Biochemist: Which surface does this minibinder cover on its target, a MerR family transcriptional regulator from Bacillota?

The target sequence is MSMKSIEIANKILEIMDEQYPSEIQEKGAINTLYTIIRSIKETETIPSNVHLKDHARMLIDATANYNLEIIYLLQDLDKELKKNERQR

The starting binder, 74 residues long, is SEEIEERKEELLELYKATVVYIKAKIPRYIELYKENKEIEEGKKGILKNLEKSIKRDIKLIALLKKEIKKLENQ

In silico complex, binder last:
Amino acid sequence: MSMKSIEIANKILEIMDEQYPSEIQEKGAINTLYTIIRSIKETETIPSNVHLKDHARMLIDATANYNLEIIYLLQDLDKELKKNERQR
Amino acid sequence: SEEIEERKEELLELYKATVVYIKAKIPRYIELYKENKEIEEGKKGILKNLEKSIKRDIKLIALLKKEIKKLENQ
Repeated sequence: MSMKSIEIANKILEIMDEQYPSEIQEKGAINTLYTIIRSIKETETIPSNVHLKDHARMLIDATANYNLEIIYLLQDLDKELKKNERQR
Repeated sequence: SEEIEERKEELLELYKATVVYIKAKIPRYIELYKENKEIEEGKKGILKNLEKSIKRDIKLIALLKKEIKKLENQ
């Protein structure tokens, strides 16, 4: 997993810690996304059943906000992880 | 630039997929509303929450469709 992927994952977690301190501890789409990003960072892999585009949709649904910085970062992370997969 | 155009296309795909996703939920929420409306009085809070959810989803779909049109016209 590239350094850039780790940097993007850290930034997503940082924003979530600041903006959703309660929601990351409660069952739901925001907690699920937080857990997934932490797992990606810690294991340097993406679980086979995880699709970051699905989680971007779920985040828009959960927050009623379609232009969050996290959305753009999720798109960037998804591209970076797929770029690394192609280089295998 | 090419990077800005790629971002626009990625956002368009995301917003369109999100509209489809939210639209697919609404019939289920309407069904739940009808089911709970036929049950005893103690379900008023649930009916209120379902109504709020349906209204909120409709509003979010409208906002996403507006943003889709905006991006398509750029």

Structural biologist: Two binder helices lie across a mostly helical patch. There the target offers nonpolar surface at Ile60, Ala64, Tyr66 and Tyr72, alongside the charges of Arg57, Asp61, Asp76 and Lys79. Every structure here is predicted, and every outcome reflects a computed assessment of the interface rather than a measurement.

Biochemist: What does the first round, Ile22→Val in binder helix 1, do?

Structural biologist: It ranks worse than the start. Isoleucine only grazes the target's Asp61, whereas valine rests against it, but binder Leu64 loses its contact with target Ile60. The smaller side chain may subtly shift how the helices sit.

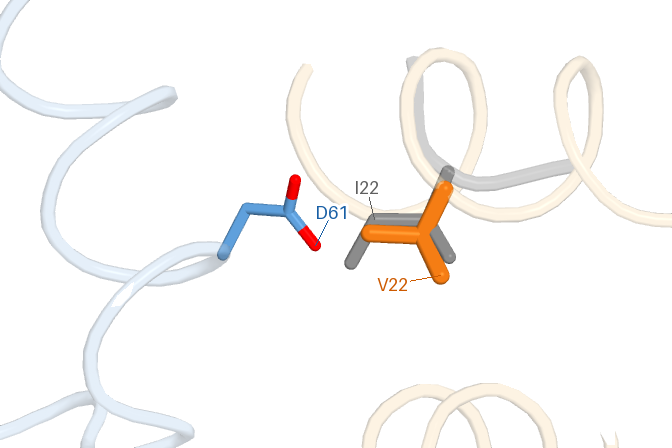
Binder Ile22→Val is shown with target Asp61, with the old side chain gray, the new one orange and the target residue blue. In every panel, a dashed line is a polar contact in that particular model; the text goes by what most predictions agree on, which may be fewer bonds.

Biochemist: And Asp57→Leu, in helix 2?

Structural biologist: That is computed to be strongly unfavorable. The binder's aspartate lies near the target's Asp61, so removing a like charge might seem helpful, yet the variant cannot be placed reliably on the target. The contacts don't explain why.

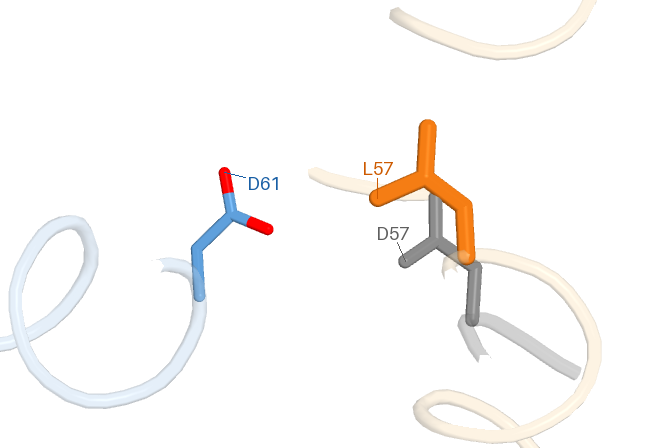
Binder Asp57→Leu is shown with target Asp61.

Biochemist: How does Tyr15→Phe in helix 1 fare?

Structural biologist: It ranks far worse. The tyrosine lies against target Ile60 and Tyr66 and hydrogen-bonds to the latter's backbone. Phenylalanine lacks the hydroxyl for that bond, which may be why no dependable binding arrangement emerges.

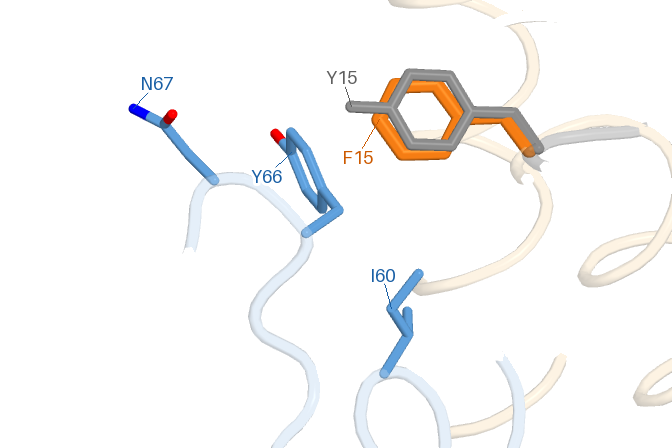
Binder Tyr15→Phe appears with target Ile60, Tyr66 and Asn67.

Biochemist: What about Tyr21→Arg, further along that helix?

Structural biologist: It is predicted to diminish binding sharply. The tyrosine leans on the target's Asp61. Arginine could in principle pair with that acid, but the binder's placement becomes uncertain, suggesting that the ring's packing matters more than an added charge.

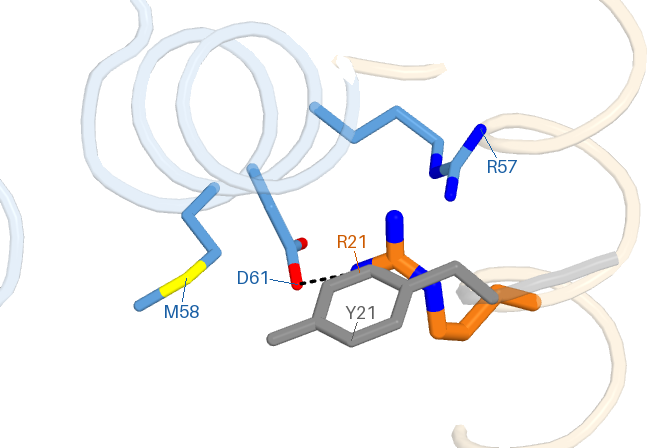
Binder Tyr21→Arg is drawn with target Arg57, Met58 and Asp61.

Biochemist: What happens with Arg56→Leu in helix 2?

Structural biologist: This substitution is computed to be highly unfavorable. The binder's arginine holds target Asp61 through a salt bridge and a hydrogen bond to its backbone. Leucine can supply neither, a likely reason that no convincing complex is predicted.

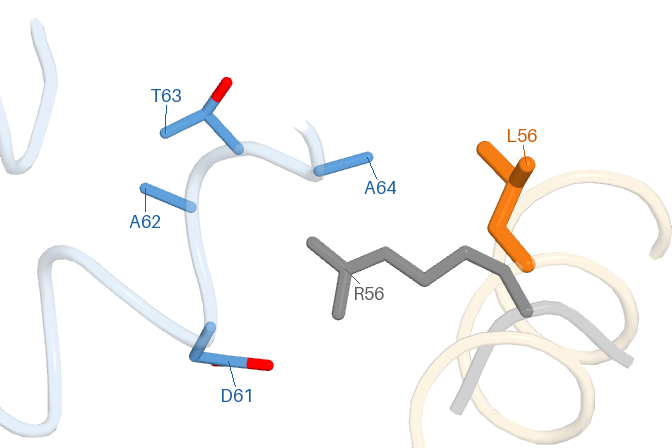
Binder Arg56→Leu is shown with target Asp61, Ala62, Thr63 and Ala64.

Biochemist: And Leu14→Asp, in helix 1?

Structural biologist: It ranks much worse. The leucine nestles against the target's Ala56, Arg57 and Ile60, while the aspartate variant has no trustworthy placement. Stripping water from a carboxylate is costly, and the nearby target arginine probably cannot compensate.

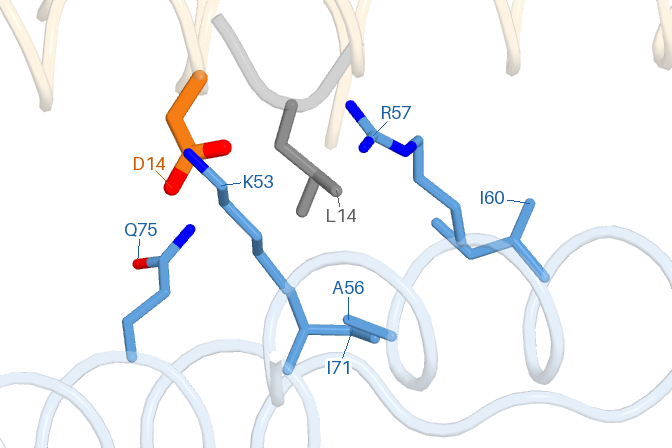
Binder Leu14→Asp appears with target residues including Ala56, Arg57 and Ile60.

Biochemist: What does Leu60→Gln do in helix 2?

Structural biologist: It is predicted to diminish binding greatly, so the start remains the running best. The binder's leucine covers target Ile60 and Ala64. With glutamine the docking is uncertain, plausibly because a polar amide suits those hydrocarbon side chains poorly.

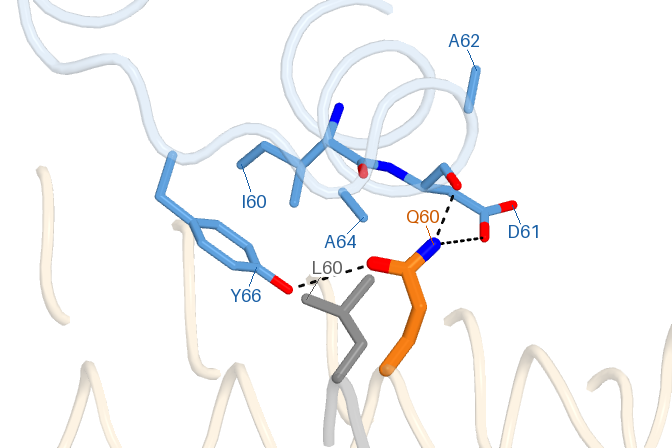
Binder Leu60→Gln is drawn with target residues including Ile60, Ala64 and Tyr66.

Biochemist: How about Ala17→Ser in helix 1?

Structural biologist: It ranks better and becomes the running best. Alanine and serine both just brush the target's Arg57. A small hydroxyl may suit that polar neighborhood, but no new contact accounts for the gain.

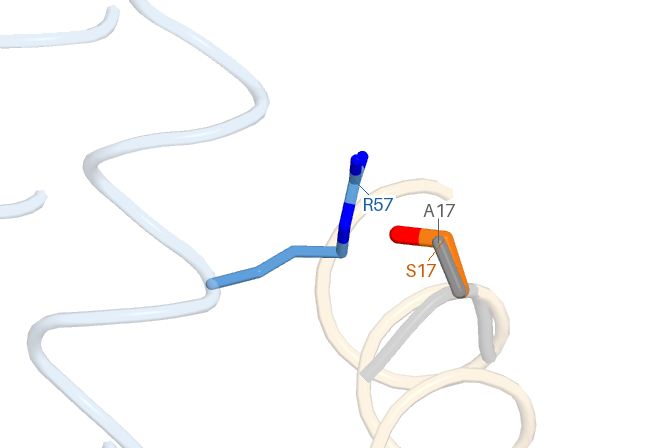
Binder Ala17→Ser is shown with target Arg57.

Biochemist: With the binder's Ser17 carried forward, what does Ile22→Lys do?

Structural biologist: It is computed to be very unfavorable. The isoleucine hardly reaches target Asp61, and although lysine offers an opposite charge, the binder finds no reliable position. Isoleucine may matter chiefly to the binder's own packing.

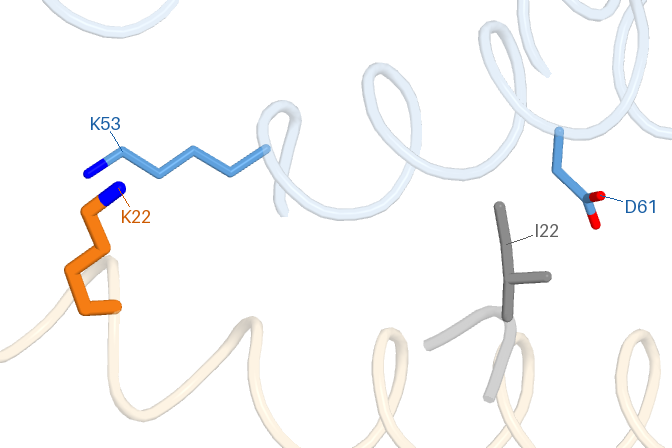
Binder Ile22→Lys is laid onto the earlier design's pose, with target Lys53 and Asp61.

Biochemist: And Ile22→Asn at the same position?

Structural biologist: That ranks far worse too. The glancing contact with target Asp61 gives way to an uncertain complex. Since valine costs less than lysine or asparagine, I infer that this position prefers a hydrophobic side chain with isoleucine's bulk.

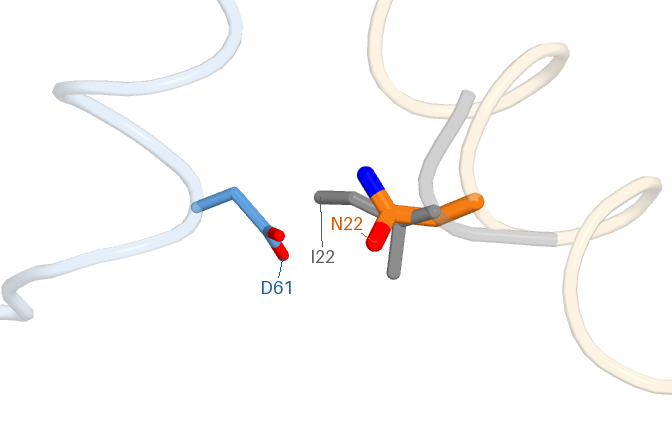
Binder Ile22→Asn appears with target Asp61.

Biochemist: What comes of Tyr15→Asn?

Structural biologist: It is predicted to diminish binding substantially, and the variant has no credible placement. Asparagine can form hydrogen bonds, but it is probably too short to reach the backbone of target Tyr66, and it has no ring to cover target Ile60.

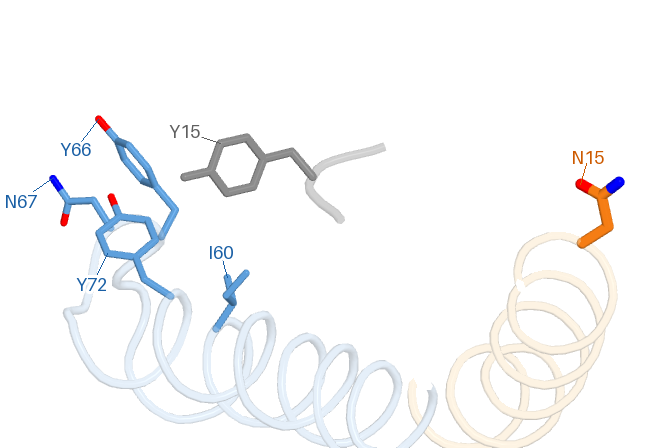
Binder Tyr15→Asn is laid onto the earlier design's pose, with target Ile60, Tyr66, Asn67 and Tyr72.

Biochemist: What about Tyr15→Phe again, now that the binder has Ser17?

Structural biologist: It ranks far worse than the running best. This time the ring stays against target Ile60 and Tyr66, and binder Leu63 gains contact with that tyrosine. The hydrogen bond to the target backbone is gone, however, which points to the hydroxyl as important.

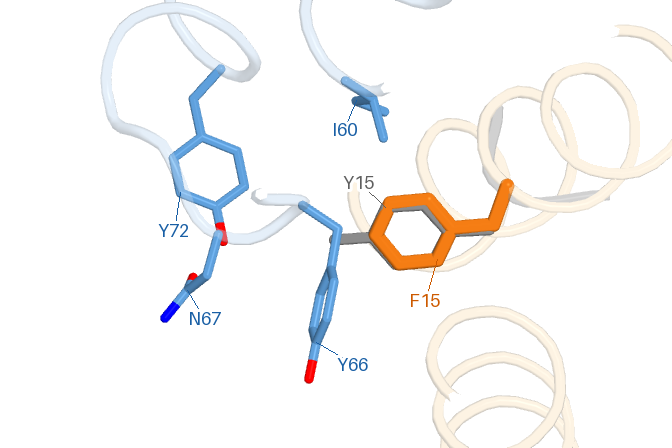
Binder Tyr15→Phe is drawn with target Ile60, Tyr66, Asn67 and Tyr72.

Biochemist: How does the round with Leu11→Thr, in helix 1, turn out?

Structural biologist: It is computed to be strongly unfavorable. Leucine presses against the target's Tyr72, whereas threonine only skims its Tyr72 and Gln75. Binder Glu10 also loses a backbone hydrogen bond with target Gln75, though binder Leu63 picks up target Tyr66. The aromatic surface seems to need a longer, greasier partner than threonine.

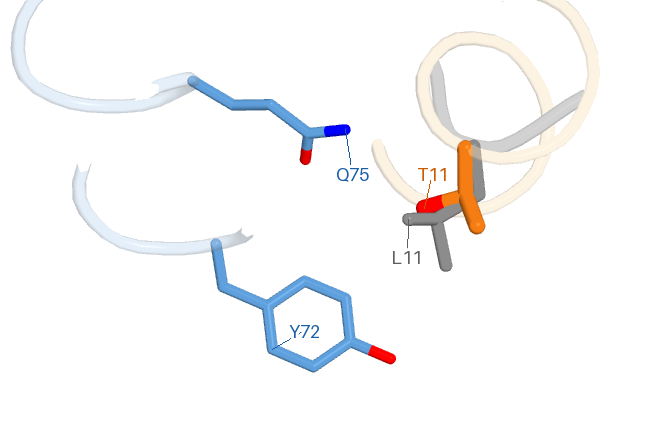
Binder Leu11→Thr is shown with target Tyr72 and Gln75.

Biochemist: And Glu51→Ile, in helix 2?

Structural biologist: It is predicted to boost binding, and joins Ser17 in the running best. Neither side chain makes lasting contact with the target. Elsewhere, binder Thr18 gains packing against target Arg57, while binder Leu64 loses target Ile60. The benefit is presumably indirect, perhaps through how the helices settle together.

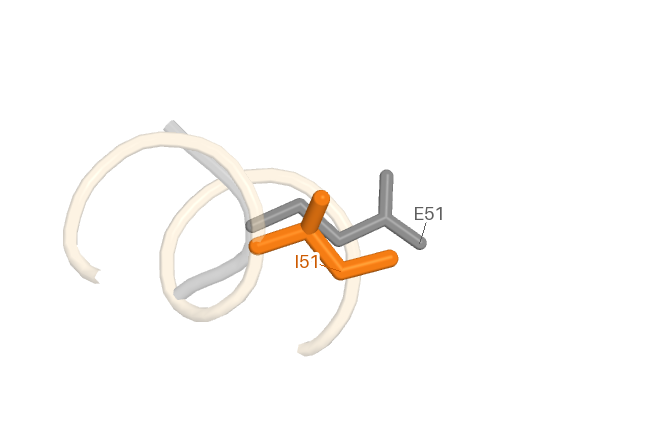
Binder Glu51→Ile is shown with no target residue close enough to draw.

Biochemist: On that background, what does Glu10→Trp in helix 1 do?

Structural biologist: It ranks about the same and is not kept. Glutamate packs and forms a salt bridge with target Lys79, and has a backbone hydrogen bond with target Gln75. Tryptophan instead lies against the target's Lys53 and Gln75 and hydrogen-bonds to its Asp78. Binder Arg7 also engages target Gln75 more fully, and binder Leu14 reaches target Lys53. Gains and losses appear to cancel.

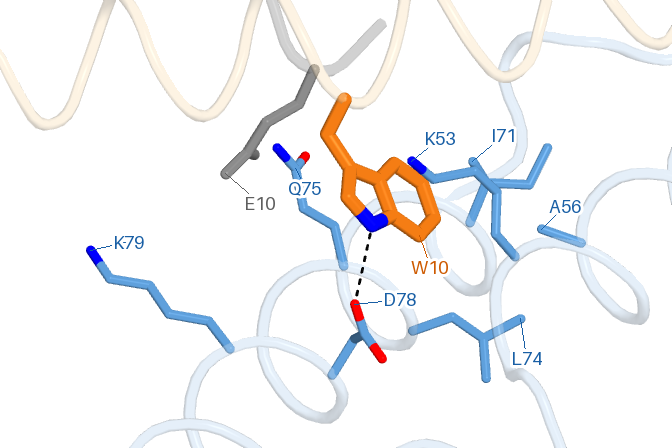
Binder Glu10→Trp appears with target residues including Lys53, Gln75, Asp78 and Lys79.

Biochemist: What is the effect of Tyr15→Leu?

Structural biologist: It ranks much worse. Leucine scarcely meets target Ile60 and Tyr66 and cannot make tyrosine's hydrogen bond. Binder Leu64 regains target Ile60, but binder Glu10 loses its backbone bond with target Gln75 and its packing against target Lys79. A salt bridge from binder Glu13 to target Lys53 also disappears. Hydrophobicity alone seems insufficient here.

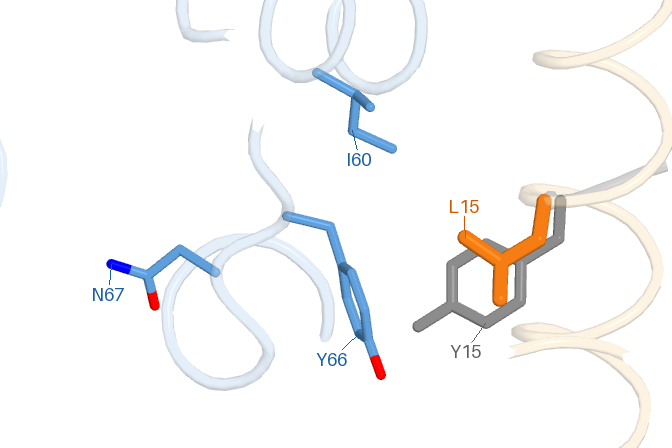
Binder Tyr15→Leu is drawn with target Ile60, Tyr66 and Asn67.

Biochemist: Which design is best overall?

Structural biologist: The one carrying Ala17→Ser and Glu51→Ile. It ranks far better than the start, and its interface is predicted with confidence.

Its sequence is SEEIEERKEELLELYKSTVVYIKAKIPRYIELYKENKEIEEGKKGILKNLIKSIKRDIKLIALLKKEIKKLENQ

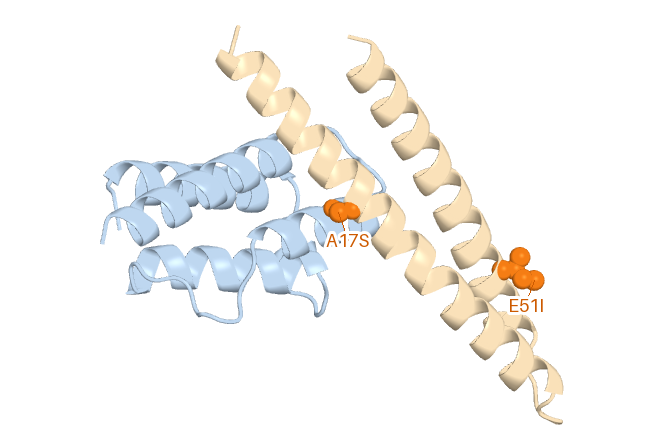
The whole final complex is shown with the target pale blue, the binder pale orange and the side chains that differ from the start as orange spheres.

Biochemist: So what does this target want from a binder?

Structural biologist: The predictions favor nonpolar cover from binder Leu14 and Leu60 around target Ile60, and from binder Leu11 over target Tyr72. At binder position 15 they favor tyrosine, apparently for both its ring and its bond to the backbone of target Tyr66, since phenylalanine, asparagine and leucine all fall well short. Around target Asp61, they favor the binder's positively charged Arg56 and aromatic Tyr21. Salt bridges from binder Glu6, Glu13 and Lys25 to target Lys79, Lys53 and Asp61, respectively, also appear, though no round tests them.

Binder position 10 accepts glutamate or tryptophan, and the gains come from outside the main contacts, with serine at 17 and isoleucine at 51. The predictions argue against making the binder's Leu11, Leu14 or Leu60 polar, making its Ile22 smaller or polar, or trading its Asp57 for leucine merely to remove an apparent charge clash.